# Shaping a nanobody interface against PepQ

This site on the Mycoplasmoidales proline dipeptidase PepQ mixes exposed aromatic and aliphatic side chains with charges, amides and open backbone. A binder had to cover the greasy parts while replacing the water it stripped from the polar ones. All structures and binding outcomes here were computed, not measured.

Target sequence: MQLYEIKKSKFYSKVFEINSKAQVSKIIEDLKKQHKKASHICSAFVFRDDQGFLNSGYSDDKEPKGSAGLPLWNLISKHNLSNVLIVSIRYFGGVKLGKGPLMRAYLNSGKIALEAYLNN

Starting nanobody: QVQLQESGGGLVQAGGSLRLSCAVSGSIFSIALVGWYRQAPGKQREFVASISTLGSTTYRDSVKGRFTISRDNAKNTVYLQMNSLKPEDTAVYYCNAVRLGPLPGIIEDEYWGQGTQVTVSS

Modelled complex:
């Protein structure tokens, strides 16, 4: 996973290849088991089914509405990605971020993971 | 005005190869997910492959290892190299360009080509 750190919060991120909602659910369930002390496990995804219909969504996982999953979705939509799940896992460091800086932190965390994914 | 123009279809024997091209006019090439779909007689249109603006690729499982999608940014063209063709690959192949919207589930733009026939004889 890639690490982004700001104001004592740590954001661990990765891009996963997926082609079904079951895979999204499985990956998120496994990450919850691996990161039991994480404050939030946020995500956005898009995939095509066998008929080519796009399926997509995001999760803020108890972050303020639109503050985590939506920045991650913006990376997907900006680059018109397909068949990916972007996850960013936050460990709260004791210093609150306002909504704007928090959205930027999730965006930056997702960017680092996307860059690593595209270079692999 | 956006236009997608497919070419490269034809008749080929099983085990053969074809390369399809999708020429994308206008400004959409650099900002769209471009993909290939196919439709055989009596069947629903199905996804084959796609390539993002960043070059990441996705394939239908049944074509992985046989088909390769690529893009040539200098020519505003997306290719589908089809190797080890089977009679089951016989279909009209369509190029598609999509821009994703600001929220999940919203498509900003979608365009389709006219299609090119691929026929694989046994």
């Amino acid at each position: 996973m890639q690490l982004y750190e700001i104001k004592k919060s740590k954001f661990y991120s990765k891009v996963f290849e997926i082609n079904s909602k079951a895979q999204v659910s499985k990956i998120i369930e496994d990450l919850k088991k691996q990161h039991k002390k994480a404050s939030h496990i946020c995500s956005a995804f898009v995939f095509r089914d066998d008929q080519g219909f796009l399926n997509s969504g995001y999760s803020d996982d108890k972050e303020p509405k639109g503050s985590a999953g939506l920045p991650l979705w913006n990376l997907i939509s900006k680059h018109n990605l397909s068949n990916v799940l972007i996850v960013s896992i936050r460990y709260f460091g004791g210093v609150k971020l306002g909504k704007g800086p928090l959205m930027r932190a999730y965006l930056n965390s997702g960017k680092i993971a996307l860059e690593a994914y595209l270079n692999n | 005005q956006v236009q997608l123009q497919e070419s490269g279809g034809g008749l080929v024997q099983a085990g053969g190869s074809l390369r399809l091209s999708c020429a994308v006019s206008g400004s959409i090439f650099s900002i769209a997910l471009v993909g290939w779909y196919r439709q055989a007689p009596g069947k629903q249109r199905e996804f084959v492959a796609s390539i993002s603006t960043l070059g990441s690729t996705t394939y239908r499982d049944s074509v992985k290892g046989r088909f390769t999608i690529s893009r040539d940014n200098a020519k505003n063209t997306v290719y589908l190299q089809m190797n080890s063709l089977k009679p089951e690959d016989t279909a009209v192949y369509y190029c598609n360009a999509v821009r994703l919207g600001p929220l999940p589930g919203i498509i900003e733009d979608e365009y389709w080509g006219q299609g090119t026939q691929v026929t694989v004889s046994s």

Numbering is sequential along each chain, not an antibody scheme. Initially, the binder's CDR3 lay against target W73 and the S56–Y58 strand, CDR1 met target N80, CDR2 reached target H79 and L118, and the framework covered target R48 and the adjoining loop. Each candidate was built from the best design so far and compared with it.

## L54->I + P102->S

L54->I + P102->S was predicted to be affinity-neutral. Binder I54 kept leucine's packing on target H79 and L118 and added L81, while binder S102 made a backbone hydrogen bond to target W73. Binder L33 lost touch with target N80. The starting design stayed.

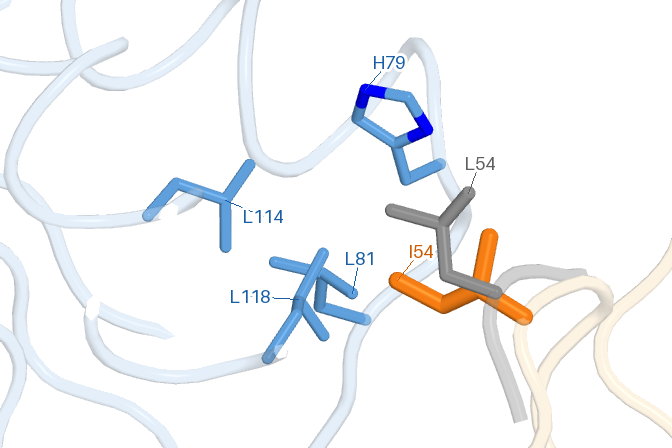
L54->I beside target H79, L81, L114 and L118, with the old side chain gray, the new one orange and target residues blue. These views use one predicted model apiece and draw its polar contacts as dashes; the text goes by what most predictions agree on, which may be fewer bonds.

## S56->I + P104->V

Predicted binding fell after S56->I + P104->V. Binder I56 packed on target Y117 and L118, which serine had only grazed, and binder V104 kept proline's partners, but binder L100 lost target I76. Losing proline's rigidity may have mattered, though a later alanine there was tolerated, so the cause remained unclear. Neither substitution was kept.

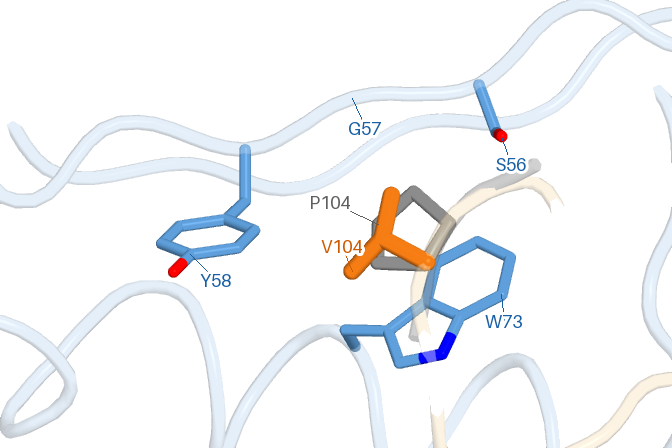
P104->V with target S56, G57, Y58 and W73.

## L33->D + T58->N + R99->K

The L33->D + T58->N + R99->K candidate was predicted to bind better. Binder position 33 traded packing on target N80 and S82 for a salt bridge with target R48. Binder N58 packed on that arginine and hydrogen-bonded to target N83, where threonine had only packed, and binder K99 bonded to the target S77 backbone. Binder S50 also gained a hydrogen bond to target R48, while some framework contacts with the target D50–G52 loop were lost.

Giving the arginine a counter-charge and polar neighbours plausibly helped, although no substitution was isolated. This became the best design so far.

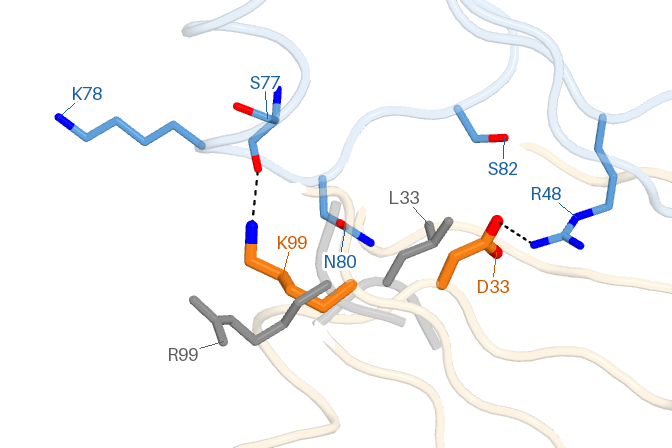
L33->D and R99->K with target R48, S77, K78, N80 and S82.

## V34->M + V98->Q

V34->M + V98->Q was an affinity-enhancing change in the model. Binder Q98 kept valine's backbone hydrogen bond to target N80 and added one to target R48, whose guanidinium is a natural donor for an amide oxygen. Binder position 34 had no steady target contact before or after, so glutamine was the likelier contributor, though an indirect effect of methionine was possible. Both were carried forward into the new best design so far.

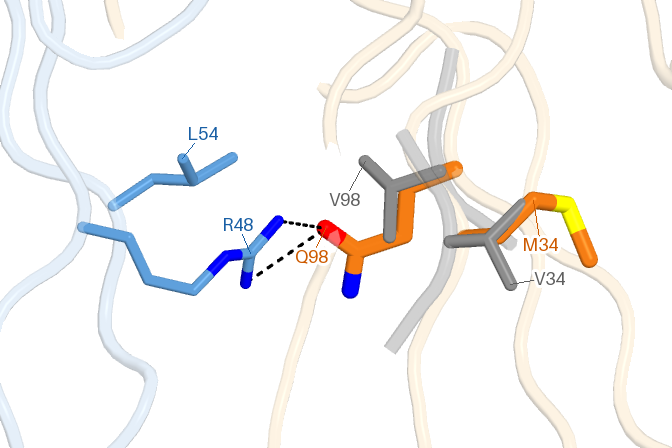
V98->Q and V34->M with target R48 and L54.

## N58->D + Y59->L

Predicted binding dropped sharply after N58->D + Y59->L, and no reliable complex emerged. Binder N58 had hydrogen-bonded to target N83 and the R48 backbone, while binder Y59 only brushed target D50. Aspartate lacks the amide's donor and would bring negative charge near target D49 and D50, either of which may have hurt. The pair was dropped.

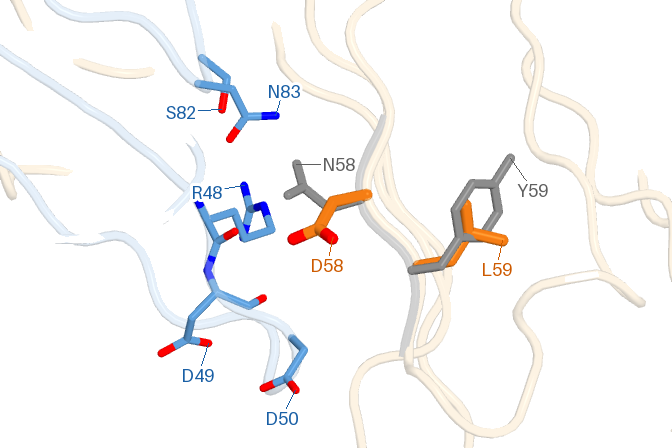
N58->D and Y59->L, laid onto the earlier design's pose, with target R48, D49, D50, S82 and N83.

## Q98->A + L103->G

The Q98->A + L103->G candidate was predicted to bind far worse. Binder A98 held the backbone bond to target N80 but could not reach target R48. Binder position 103 had been marginal to the interface, although glycine there could have loosened CDR3. Binder K99 regained its bond to the target S77 backbone, but the candidate was set aside.

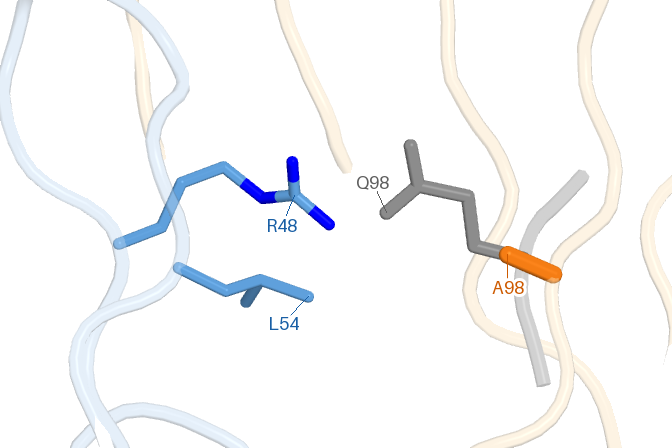
Q98->A with target R48 and L54.

## Y59->L + Q98->E + L100->Q

Y59->L + Q98->E + L100->Q was strongly affinity-reducing in the prediction, leaving no dependable pose. Glutamate might seem a good partner for target R48, but binder D33 already supplied a counter-charge. Glutamine also replaced binder L100, which had packed on target W73, S77 and N80. Crowded acids or lost hydrophobic cover could explain the result, and Y59->L could not be excluded. Nothing was kept.

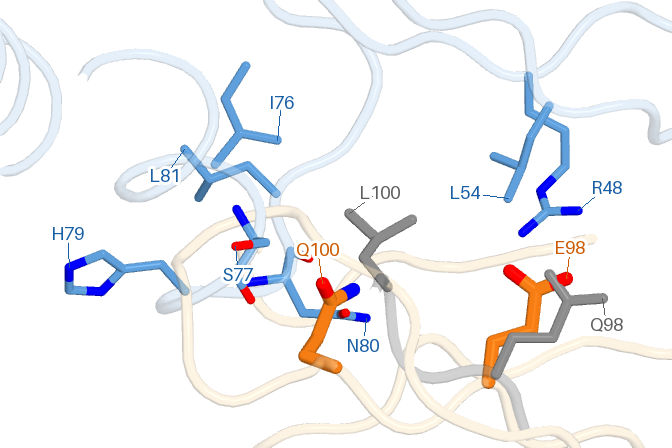
L100->Q and Q98->E, laid onto the earlier design's pose, with target R48, L54, I76, S77 and N80.

## D33->S + T53->D + G101->F

Modelled binding was greatly reduced after D33->S + T53->D + G101->F, with no trustworthy pose. All three positions had held polar contacts: binder D33 with target R48, binder T53 with the target H79 backbone, and binder G101 through its backbone with target W73. Serine removed the counter-charge, and phenylalanine may not have fitted in place of glycine. The candidate was discarded.

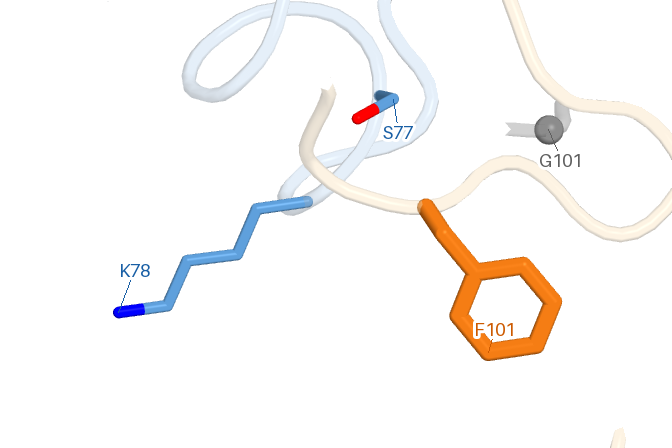
G101->F, laid onto the earlier design's pose, with target S77 and K78.

## S52->K + L100->W

The S52->K + L100->W candidate was expected to bind much worse and could not be docked convincingly. Binder S52 had sat at the edge of target N80 and S82, and binder L100 against target W73, S77 and N80. Both replacements were larger, so crowding was a reasonable suspect. Neither was retained.

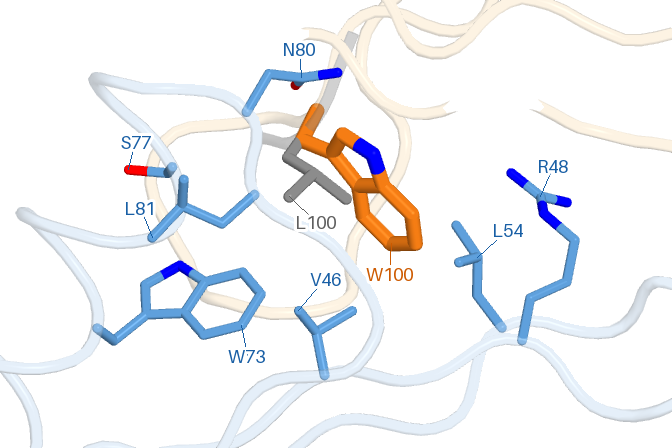
L100->W, laid onto the earlier design's pose, with target R48, L54, W73, S77 and N80.

## D33->E + T57->F + P102->L

D33->E + T57->F + P102->L was computed to be affinity-neutral. Binder E33 preserved the salt bridge, packed on target R48 and hydrogen-bonded to target S82, while binder S50 stopped packing on the arginine. Binder F57 stayed peripheral, and binder L102 made a backbone bond to target W73. Either acid apparently suited position 33. The best design so far stood.

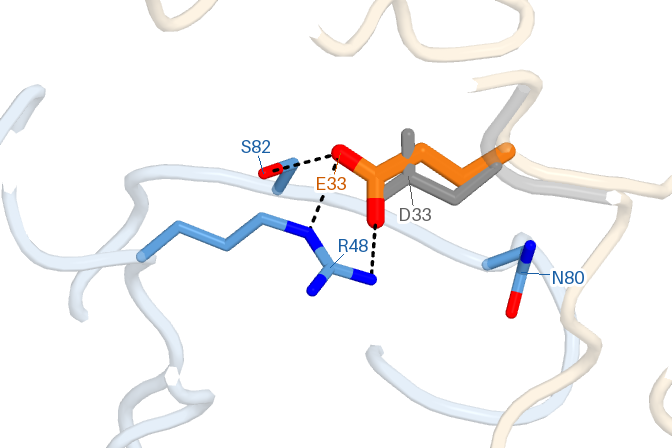
D33->E with target R48, N80 and S82.

## A32->N + T53->N + Q98->F

Predicted binding declined after A32->N + T53->N + Q98->F. The binder's new asparagines added hydrogen bonds to the target backbone at N80 and L81. Binder F98, however, packed on target R48 and L54 instead of hydrogen-bonding to the arginine, and binder S50 and N58 lost their bonds to target R48 and N83, respectively. The gains apparently did not repay that disruption, and the set was dropped.

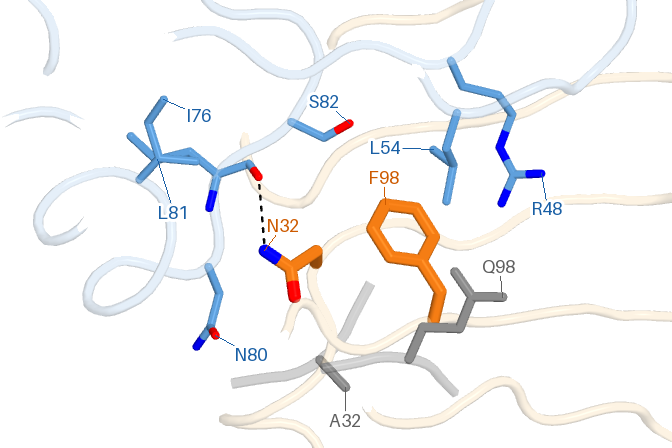
Q98->F and A32->N with target R48, L54, N80, L81 and S82.

## T57->I + P104->D

The T57->I + P104->D candidate was predicted to bind far worse, with no credible pose. Binder T57 had hardly met the target, whereas binder P104 had nestled against target S56, G57, Y58 and W73. Burying a carboxylate beside those rings seemed the likelier problem. Neither substitution went forward.

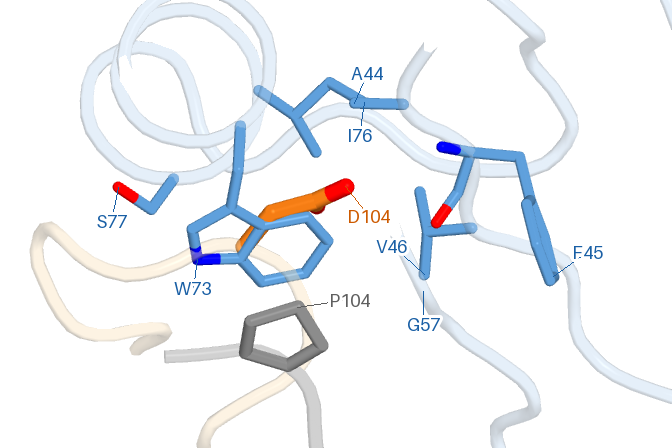
P104->D, laid onto the earlier design's pose, with target V46, G57, W73, I76 and S77.

## L54->K + P104->A

L54->K + P104->A was affinity-neutral by prediction. Binder K54 exchanged target L81 for Y117, kept packing on L118 and hydrogen-bonded to its backbone. Binder A104 retained only target W73. Binder D33 gained a bond to target S82, while binder S50 and T53 lost theirs to the target. Alanine was therefore tolerated, at least alongside lysine, but the best design so far was unchanged.

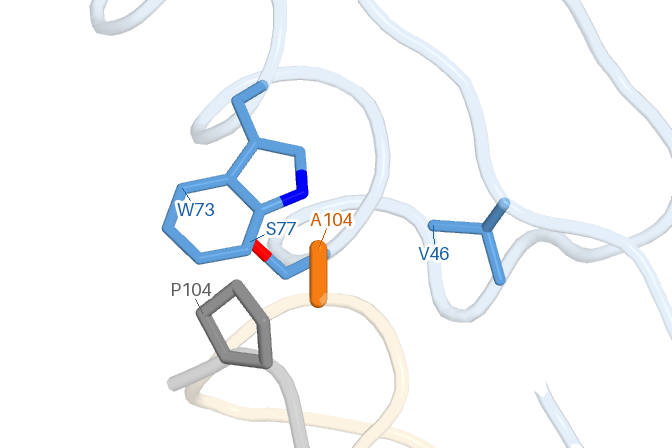
P104->A, with the old binder laid onto the new pose, near target V46, W73 and S77.

## I31->S + K99->Q

Computed binding fell steeply after I31->S + K99->Q, and the model found no reliable pose. Binder I31 had bonded to target N80 through its backbone, which serine could also do, and binder K99 only skimmed that residue. The contacts did not explain the loss. The pair was rejected.

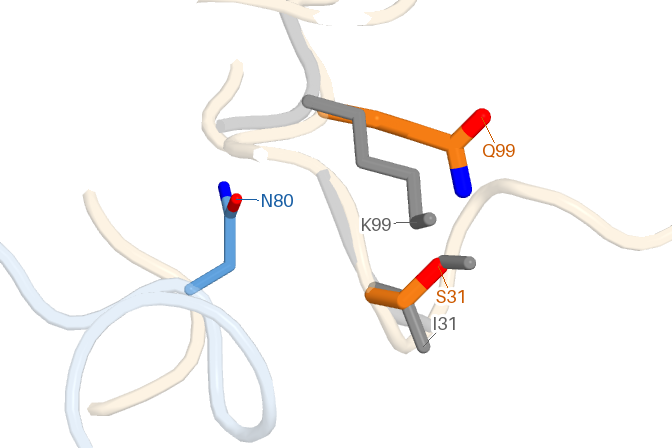
I31->S and K99->Q, laid onto the earlier design's pose, with target N80.

## D33->W + K99->T + P104->L

The D33->W + K99->T + P104->L candidate was predicted to bind much worse. Binder W33 packed on target R48 without a salt bridge, and binder F47 and S50 lost their contacts with that arginine. Binder L104 lost target Y58, while binder T99 remained marginal. An aromatic ring seemed a poor replacement for the acid, though the other substitutions may have contributed. None was kept.

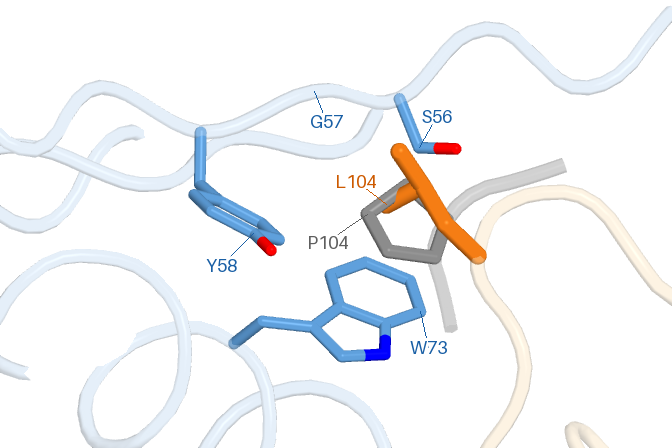
P104->L with target S56, G57, Y58 and W73.

## T53->L + T57->Y + K99->T

T53->L + T57->Y + K99->T was strongly affinity-reducing in the model and gave no convincing complex. Leucine could not reproduce binder T53's hydrogen bond to the target H79 backbone. That bond had also vanished in a neutral candidate, however, and the other two positions had only glancing contacts, so the cause was unresolved. The candidate was set aside.

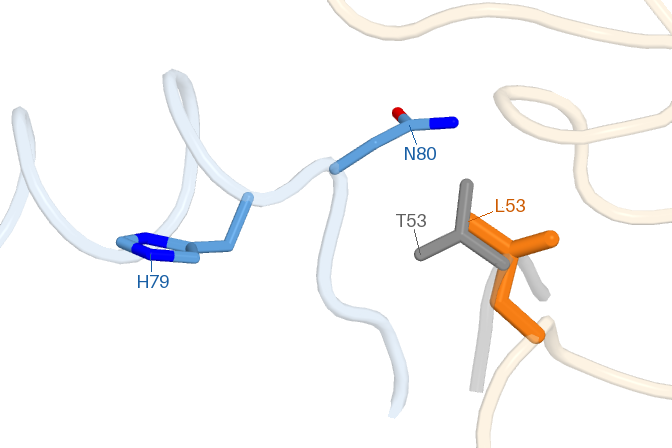
T53->L with target H79 and N80.

## Q98->V + I107->F

Predicted binding was much weaker after Q98->V + I107->F. Restoring valine kept the backbone bond to target N80 but removed the bond to target R48, and binder S56 lost its bond to target N83. Binder F107 packed on target L54, which isoleucine had merely brushed. The result again suggested that glutamine mattered, without isolating it. Both were dropped.

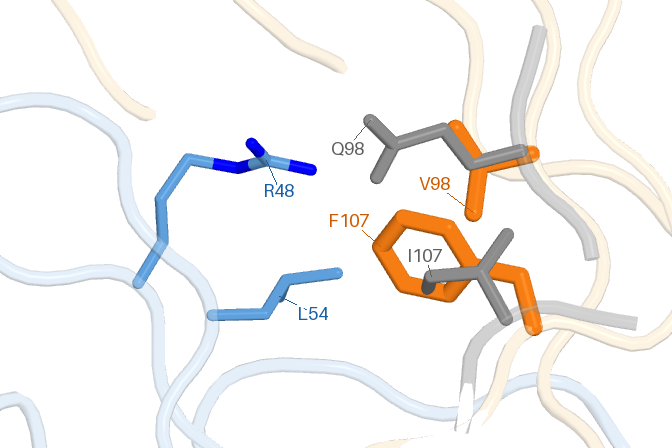
Q98->V and I107->F with target R48 and L54.

## L54->W + L103->Y

The L54->W + L103->Y candidate was predicted to bind about as well. Binder W54 covered target L81 and L118 as leucine had, and binder Y103 turned a glancing contact with target L70 into packing. Both positions apparently had room for a ring but gained little from it, so neither change was adopted.

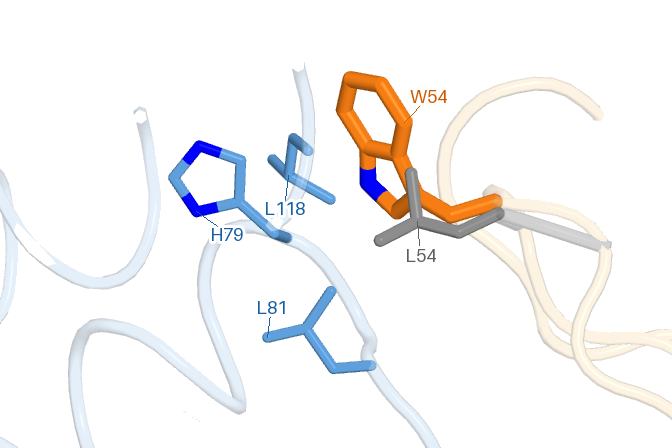
L54->W with target H79, L81 and L118.

## The resulting design

The overall best carried L33->D + V34->M + T58->N + V98->Q + R99->K. It was predicted to bind far better than the start, with a confidently modelled interface.

Final nanobody: QVQLQESGGGLVQAGGSLRLSCAVSGSIFSIADMGWYRQAPGKQREFVASISTLGSTNYRDSVKGRFTISRDNAKNTVYLQMNSLKPEDTAVYYCNAQKLGPLPGIIEDEYWGQGTQVTVSS

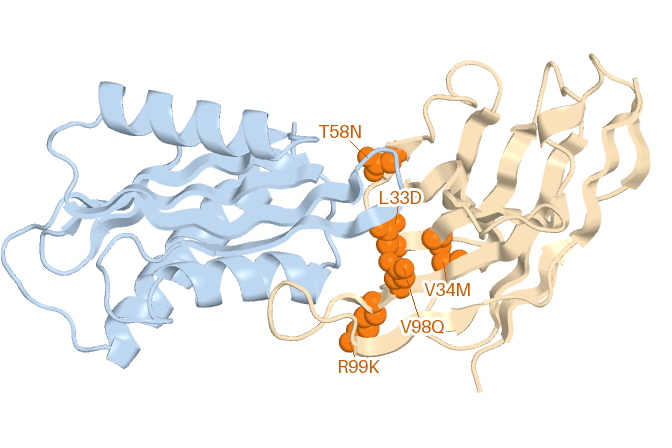
The whole final complex, with the target pale blue, the binder pale orange and side chains that differ from the start as orange spheres.

## What this target wants from a binder

Above all, the predictions favored a polar surround for target R48: an acid at binder position 33, glutamine at 98 and asparagine at 58, which also reached target N83. Binder Y37, F47 and S50 completed that surround. Every candidate that replaced Q98 or removed the acid fared worse, though always alongside other substitutions.

They also favored keeping binder L100 and G101 against the target helix bearing W73, and a compact nonpolar residue, proline or perhaps alanine, at binder position 104. The backbones of binder I31, Q98 and L100 anchored target N80, and that of binder G105 held target S56. Binder positions 54, 102 and 103 tolerated variety without predicted gain.

The changes to avoid, on these predictions, were extra acids at binder positions 58, 98 or 104, added bulk at 100 or 101, and trading hydrogen bonds around target R48 for hydrophobic packing. A basic residue at binder position 99 also looked safest, although its contacts did not show why.